# Design review: a minibinder against LptB

The binder covers a mixed surface on LptB, the lipopolysaccharide export system ATP-binding protein, here from Bacillota. At one end, a helix bearing tyrosines and acidic side chains lies beside a tryptophan. A loop rich in proline and isoleucine crosses the middle, and a more polar patch lies beyond it.

Target sequence: MIELVNINKSYGDRVILKDFNLDIGKGEIIGLLAPNAEGKSTLLKILGGHITFDSGEYFFNGEDFYYKHKELIGYMNDTPIIPKGWKAIDGIEYYKEYFKTFNYDKCIDMLKYFKIDLNRKIKTFSKGENEKYHLALALSIDGSLYIMDEPLAAIDLIAREEIIKMIIDNFSLESTIIISSHLVSDIEKMLDRVILLKDGKIICNKLVEDLRVEGKSVVDLYKEVYGNV

The starting design is a helical minibinder of 81 residues: SKKFRLLFIANEFINFLDDNGYDRDDQTDVVEDSDDDDFFDALEDNFDDDEVEDFIEEFEDEGFSEKEVFSLFKEFVEDFQ

All structures and binding outcomes described here are computed, and none has been measured.

The binder's first helix supplies most of the starting contacts, with additions from its second and fifth helices. Each candidate is made from the running best, initially the starting design, and compared with it.

## Phenylalanine 4 to tryptophan and arginine 24 to serine

Binder Phe4, in the first helix, nestles among target Trp86, Glu93, Tyr94, Glu97 and Tyr98. Binder Arg24, in the second, forms a salt bridge with target Asp78.

The modelled interface deteriorates sharply, and neither mutation is kept. The binder can no longer be placed reliably. The larger ring may crowd its site, and serine cannot replace the charge, but the two effects cannot be separated.

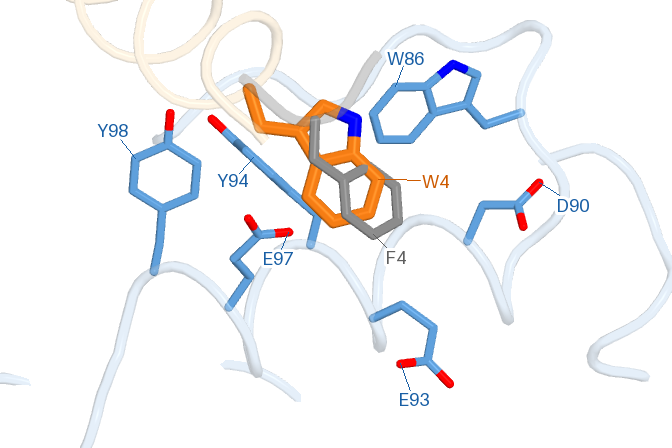
Phenylalanine 4 to tryptophan near target Trp86, Tyr94 and Tyr98, with the old side chain gray, the new one orange and target residues blue. Only one of the repeated predictions is pictured each time, with dashes for its possible hydrogen bonds; the description keeps to bonds found in a majority of the models.

## Aspartate 19 to alanine and glutamate 75 to tryptophan

In the first helix, binder Asp19 pairs with the charge of target Lys9, touches Ile51 and hydrogen bonds to the side chain and backbone of Thr52. Binder Glu75, in the fifth helix, only grazes target Pro83 and Gly85.

This pair brings a large deterioration and is dropped. No dependable binding arrangement emerges. Losing aspartate's polar network is a plausible cause, although the bulky tryptophan could also interfere.

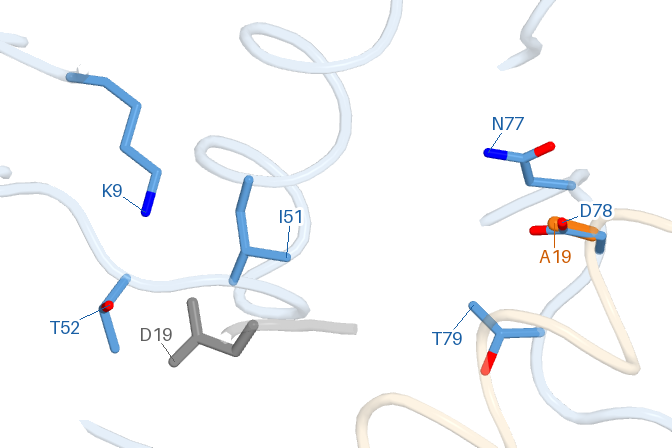
Aspartate 19 to alanine, laid onto the earlier design's pose, near target Lys9, Ile51 and Thr52.

## Phenylalanine 4 to valine

This candidate changes only binder Phe4, whose ring meets target Trp86 and the helix around Tyr94.

The modelled interface deteriorates severely, so phenylalanine stays. The binder's position becomes uncertain. Valine is hydrophobic, but probably too short to span these neighbours.

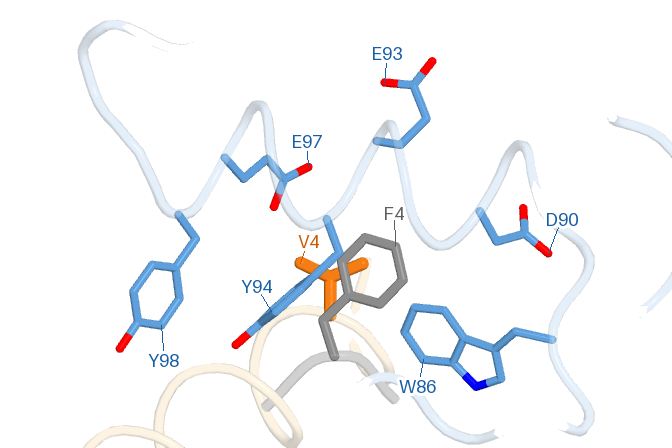
Phenylalanine 4 to valine among target Trp86, Glu93, Tyr94, Glu97 and Tyr98.

## Lysine 3 to isoleucine

Binder Lys3, in the first helix, lies against target Trp86 and makes a salt bridge with target Asp90.

The result is a much poorer modelled interface, and the mutation is discarded. The prediction finds no convincing placement. Lysine offers both a hydrocarbon stem for the ring and a positive tip for the acid, a combination that isoleucine presumably cannot replace.

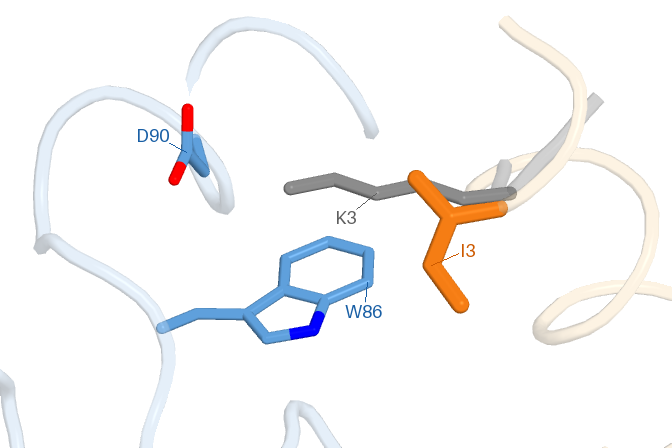
Lysine 3 to isoleucine, overlaid on the earlier design's pose, beside target Trp86 and Asp90.

## Lysine 3 to tyrosine

An aromatic side chain now replaces the binder lysine that links target Trp86 and Asp90.

Again the modelled interface deteriorates greatly, and Lys3 remains. The complex is too uncertain for new contacts to be read. Since both isoleucine and tyrosine could offer surface to the tryptophan, the missing charge is the likeliest shared problem.

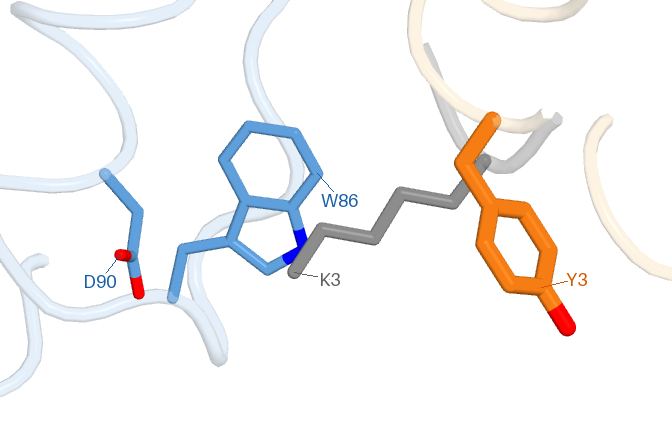
Lysine 3 to tyrosine beside target Trp86 and Asp90.

## Phenylalanine 4 to isoleucine

Binder Phe4, seated against target Trp86, Tyr94 and Tyr98, gives way to a branched side chain one carbon larger than valine.

A steep deterioration follows, leaving the running best unchanged. The binder has no well-defined seat. Together with valine, this suggests that the site needs the reach and flat shape of a ring as well as hydrophobicity.

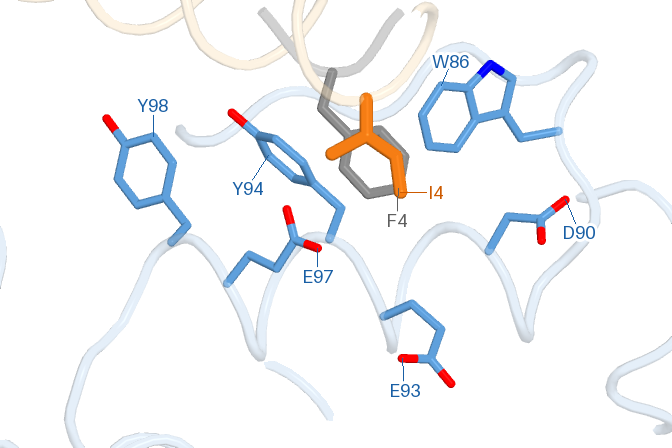
Phenylalanine 4 to isoleucine near target Trp86, Tyr94 and Tyr98.

## Leucine 7 to methionine and asparagine 15 to glycine

Both positions lie in the binder's first helix. Leu7 rests against target Pro83, Trp86 and Tyr94, while Asn15 hydrogen bonds to target Thr79.

The modelled interface becomes far worse, and both mutations are set aside. No trustworthy docking remains. Glycine removes the hydrogen-bonding side chain and may loosen the helix, while methionine may fit less snugly than leucine. Either could be responsible.

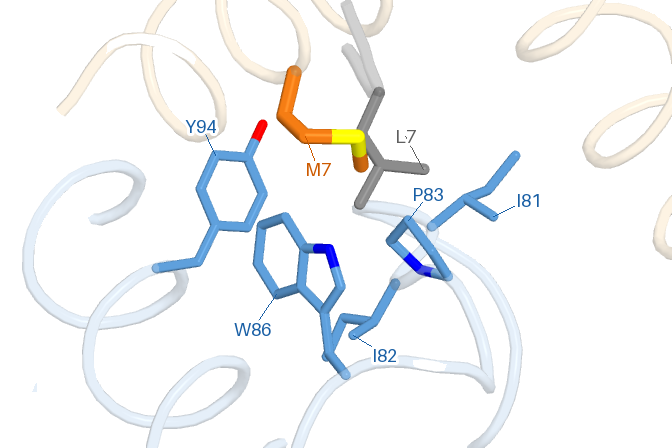
Leucine 7 to methionine near target Pro83, Trp86 and Tyr94.

## Serine 1 to phenylalanine

Binder Ser1 precedes the first helix and hydrogen bonds through its backbone to target Glu97.

With this mutation the modelled interface deteriorates heavily, so serine is retained. The binder's placement is unresolved. A backbone bond need not depend on the side chain, so the contacts do not explain this result.

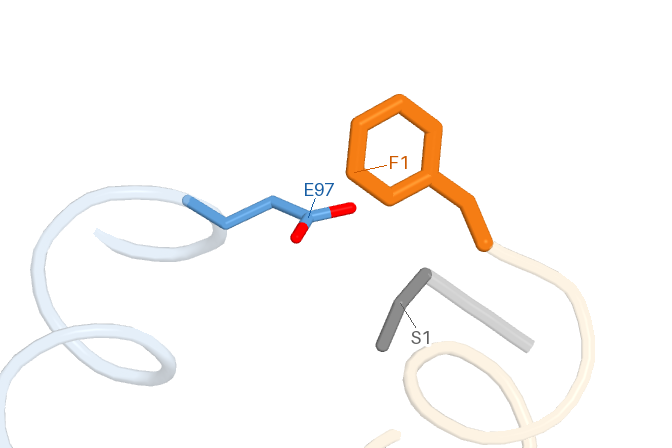
Serine 1 to phenylalanine, laid onto the earlier design's pose, beside target Glu97.

## Lysine 3 to asparagine and leucine 7 to tyrosine

These binder residues sit a helical turn apart, and both touch target Trp86. Lys3 also pairs with target Asp90, and Leu7 meets target Pro83 and Tyr94.

The deterioration is large, and the starting design remains the running best. New contacts cannot be assigned with confidence. Loss of charge would fit the other Lys3 mutations, though tyrosine may also overfill the space at position 7.

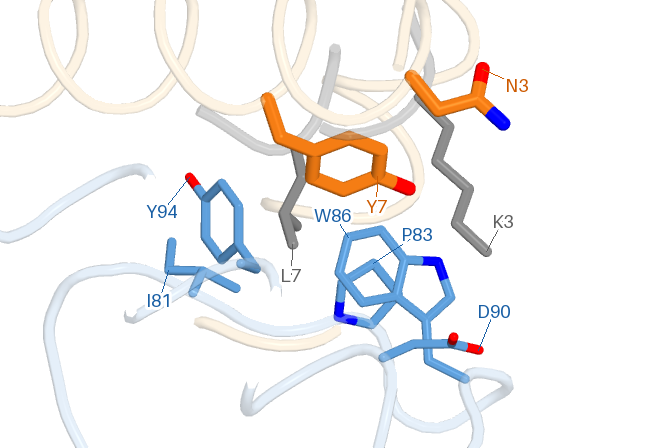
Leucine 7 to tyrosine and lysine 3 to asparagine near target Pro83, Trp86, Asp90 and Tyr94.

## Phenylalanine 76 to leucine

Binder Phe76, in the fifth helix, leans on Ile81 and Pro83 in the target's central loop.

The modelled interface improves, and this candidate becomes the running best. Leu76 keeps both partners, and binder Leu7 gains contact with target Ile82. The smaller side chain may let the first and fifth helices settle more closely around the loop.

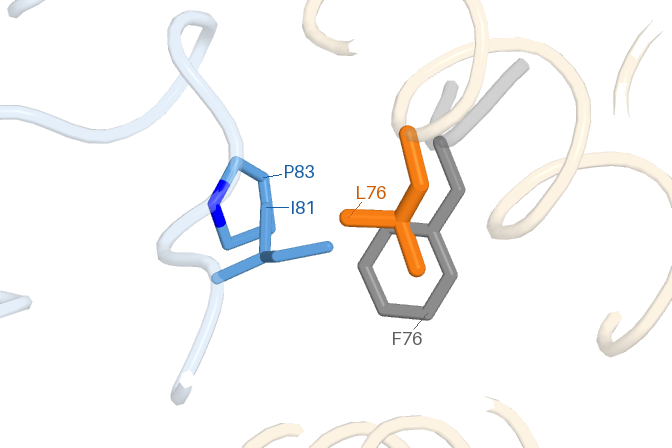
Phenylalanine 76 to leucine beside target Ile81 and Pro83.

## Aspartate 41 to glutamate

Binder Asp41 sits in the third helix and has no persistent contact with the target.

The modelled interface is essentially unchanged, and the mutation is not carried forward. Glu41 also finds no partner, which probably explains why lengthening this acid matters little.

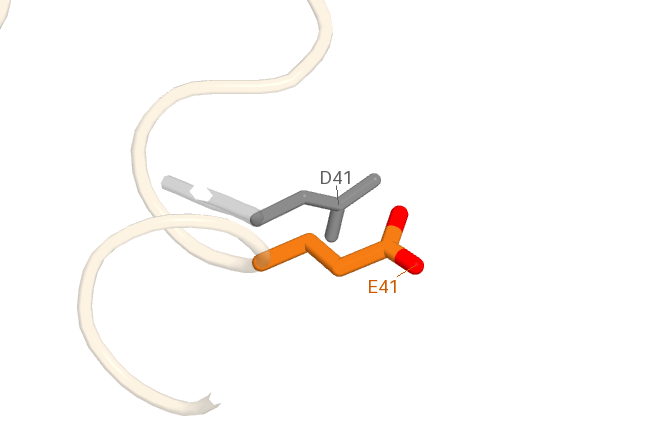
Aspartate 41 to glutamate, with no target residue close enough to draw.

## Glutamate 44 to lysine

This mutation reverses the charge of binder Glu44, another third-helix residue without a regular target partner.

The modelled interface holds steady, and the running best keeps glutamate. Lys44 does not engage the target either, so the charge seems too remote to matter.

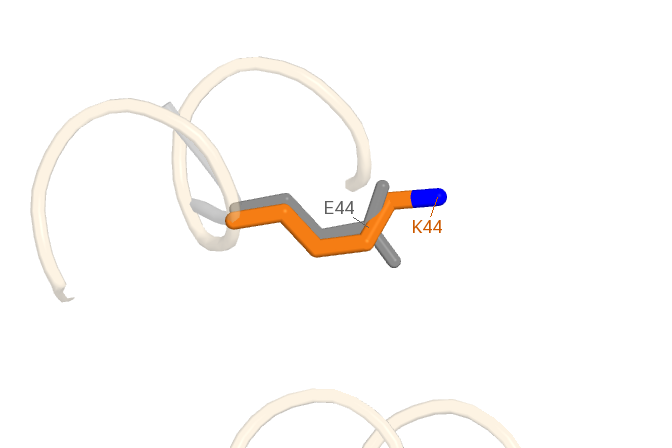
Glutamate 44 to lysine, with no target residue near enough to show.

## Arginine 5 to lysine and phenylalanine 8 to valine

In the binder's first helix, Arg5 brushes target Tyr98, and Phe8 lies against target Tyr94 and Tyr98.

Together the mutations make the modelled interface deteriorate sharply, and neither is adopted. Lys5 has no lasting contact, while Val8 still reaches both tyrosines. Elsewhere, binder Lys3 loses its salt bridge to target Asp90, Leu7 its contact with target Ile82, and Asn15 its hydrogen bond to target Thr79. The helix may shift to seat the shorter valine, but a contribution from position 5 cannot be excluded.

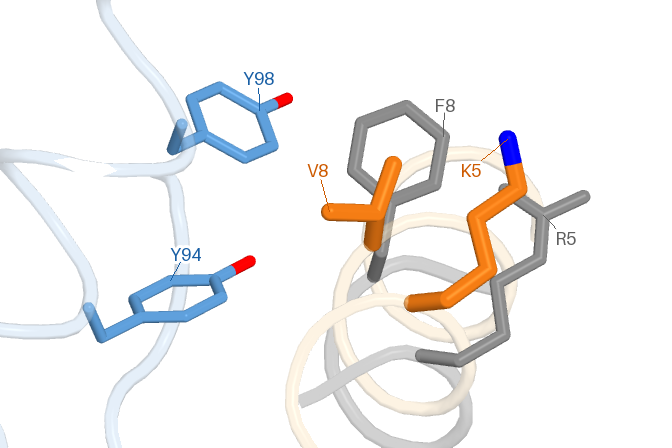
Phenylalanine 8 to valine and arginine 5 to lysine near target Tyr94 and Tyr98.

## Leucine 7 to tryptophan

In the running best, binder Leu7 is surrounded by target Ile82, Pro83, Trp86 and Tyr94.

The modelled interface suffers a major deterioration, and leucine stays. The prediction no longer settles on a credible complex. Tryptophan is probably too large here, and the candidates containing methionine or tyrosine are also consistent with a preference for leucine's compact, branched shape.

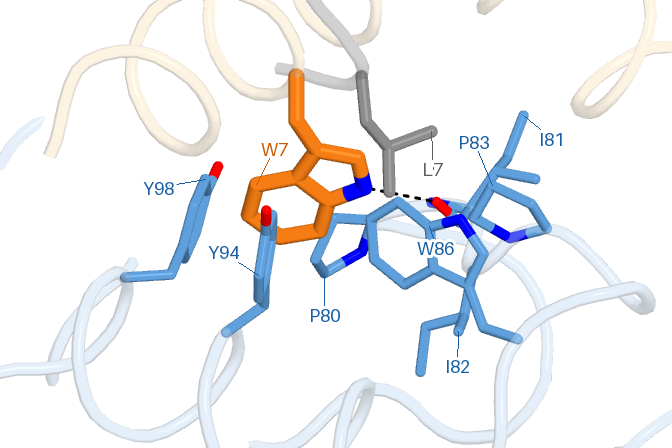
Leucine 7 to tryptophan among target Ile82, Pro83, Trp86 and Tyr94.

## Phenylalanine 8 to histidine and asparagine 15 to leucine

Binder Phe8 contacts target Tyr94 and Tyr98. Two turns along the helix, binder Asn15 hydrogen bonds to target Thr79.

This pair improves the modelled interface, and both mutations join Leu76 in the running best. His8 keeps contact with both tyrosines, while Leu15 exchanges the hydrogen bond for packing against target His50 and Thr79. Binder Asp79 gains contact with target Ile81 and a salt bridge to target Lys84. Less favorably, binder Asp18 approaches the like charge of target Asp78, and binder Asp19 loses a backbone hydrogen bond to target Lys9.

Histidine may preserve a flat ring that valine lacks, while leucine may add nonpolar contact and support the helix as glycine cannot. Neither mutation is tested alone, so the credit belongs to the pair.

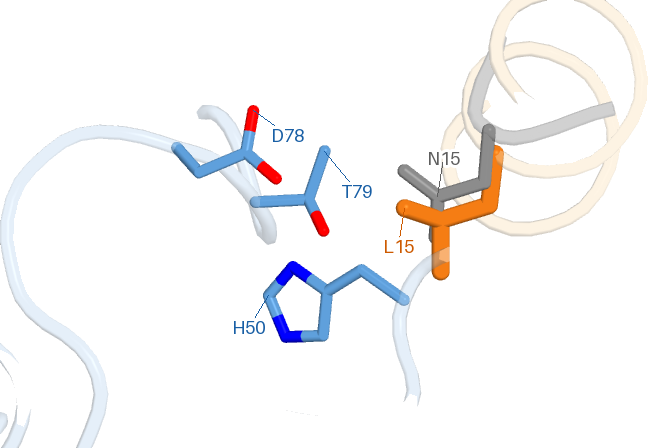
Asparagine 15 to leucine near target His50, Asp78 and Thr79.

## Phenylalanine 4 to histidine and arginine 24 to phenylalanine

Binder Phe4 now touches target Trp86, Glu93, Tyr94 and Glu97. Binder Arg24 pairs with target Asp78, while lying near the positive charge of target Lys45.

The modelled interface deteriorates greatly, and the candidate is dropped. His4 keeps the same neighbours and hydrogen bonds to target Glu97, but Phe24 only skims target Ile81. That isoleucine gains contact with binder Ile14 and loses binder Leu76 and Asp79. Asp79 also trades its salt bridge with target Lys84 for a bond to that residue's backbone. The more polar ring at position 4, the lost Arg24 salt bridge, or both may be responsible.

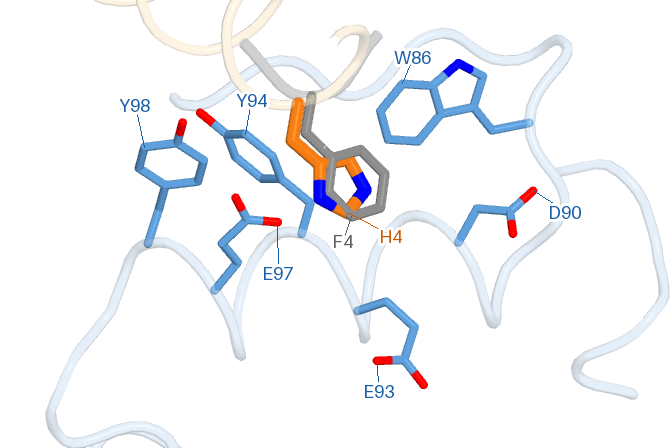
Phenylalanine 4 to histidine among target Trp86, Glu93, Tyr94 and Glu97.

## Glutamate 44 to lysine, alongside His8 and Leu15

The third-helix charge reversal recurs on the updated running best, where binder Glu44 still lacks a stable target contact.

There is no appreciable change in the modelled interface, and the mutation is left out. Lys44 again has no partner, supporting the view that this position lies outside the binding face.

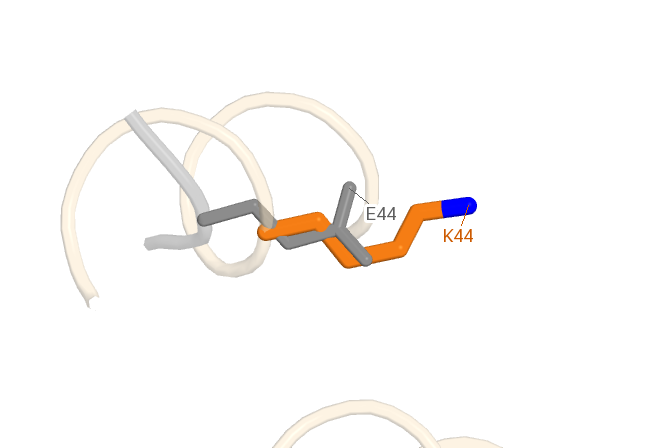
Glutamate 44 to lysine, with no target residue within drawing range.

## Arginine 24 to phenylalanine and glutamate 32 to leucine

Both residues belong to the binder's second helix. Arg24 bridges to target Asp78 near Lys45, whereas Glu32 makes no sustained target contact.

A large deterioration of the modelled interface leaves the running best as it is. Neither new side chain engages the target consistently. Binder Asp19 regains its backbone bond to target Lys9, and binder Asp18 is no longer close to target Asp78, but binder Asp79 loses contact with target Ile81. Every candidate that replaces Arg24 fares badly, which points to its salt bridge, although each also carries a second mutation.

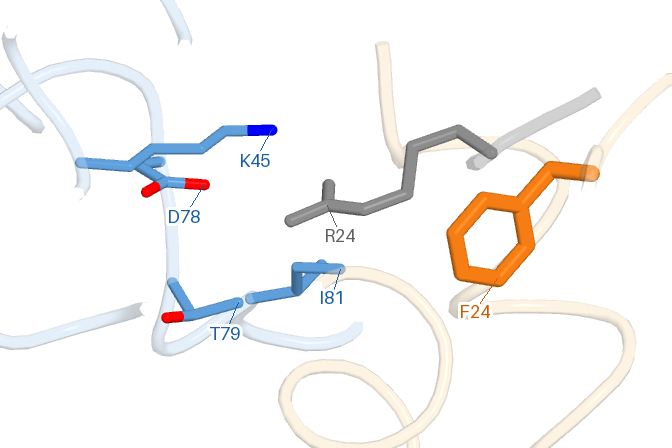
Arginine 24 to phenylalanine near target Lys45, Asp78 and Ile81.

## The resulting design

The overall best combines phenylalanine 8 to histidine, asparagine 15 to leucine and phenylalanine 76 to leucine. Its modelled interface is greatly improved over the start and is predicted with confidence.

Final sequence: SKKFRLLHIANEFILFLDDNGYDRDDQTDVVEDSDDDDFFDALEDNFDDDEVEDFIEEFEDEGFSEKEVFSLFKELVEDFQ

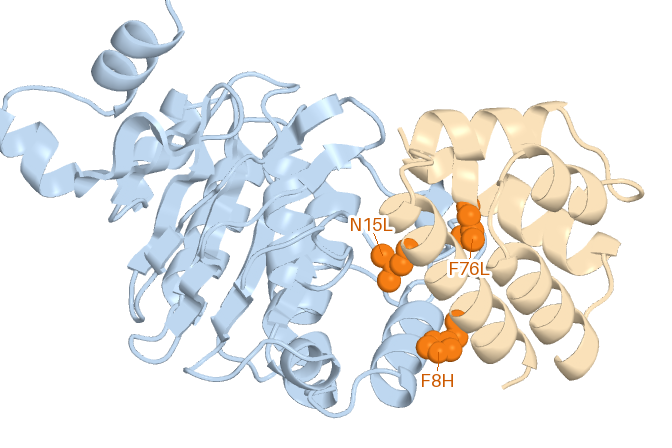
The whole final complex, with the target pale blue, the binder pale orange and the side chains that differ from the start as orange spheres.

## What LptB wants from a binder

The predictions favor a helix anchored around target Trp86 and Tyr94. Single mutations support a long, positive side chain at binder position 3 to reach target Asp90, phenylalanine at position 4, and leucine at position 7. Further along, they favor histidine at position 8 against the target's tyrosines together with leucine at position 15 against target His50 and Thr79, though that evidence comes only from the paired change.

Over target Ile81 and Pro83, leucine is preferred to phenylalanine at binder position 76, flanked by binder Leu72 and Phe80. Binder Asn11 and Glu75 hydrogen bond to this loop's backbone, and Asp79 pairs with target Lys84. At the polar end, the predictions support keeping binder Asp19 for target Lys9 and Thr52, and Arg24 for target Asp78, though neither is tested alone.

The predictions disfavor removing the charge at binder position 3, placing branched aliphatic residues at position 4, and introducing bulky rings at positions 1 and 7. The mutations tried at positions 41 and 44, away from the target, offer no predicted gain.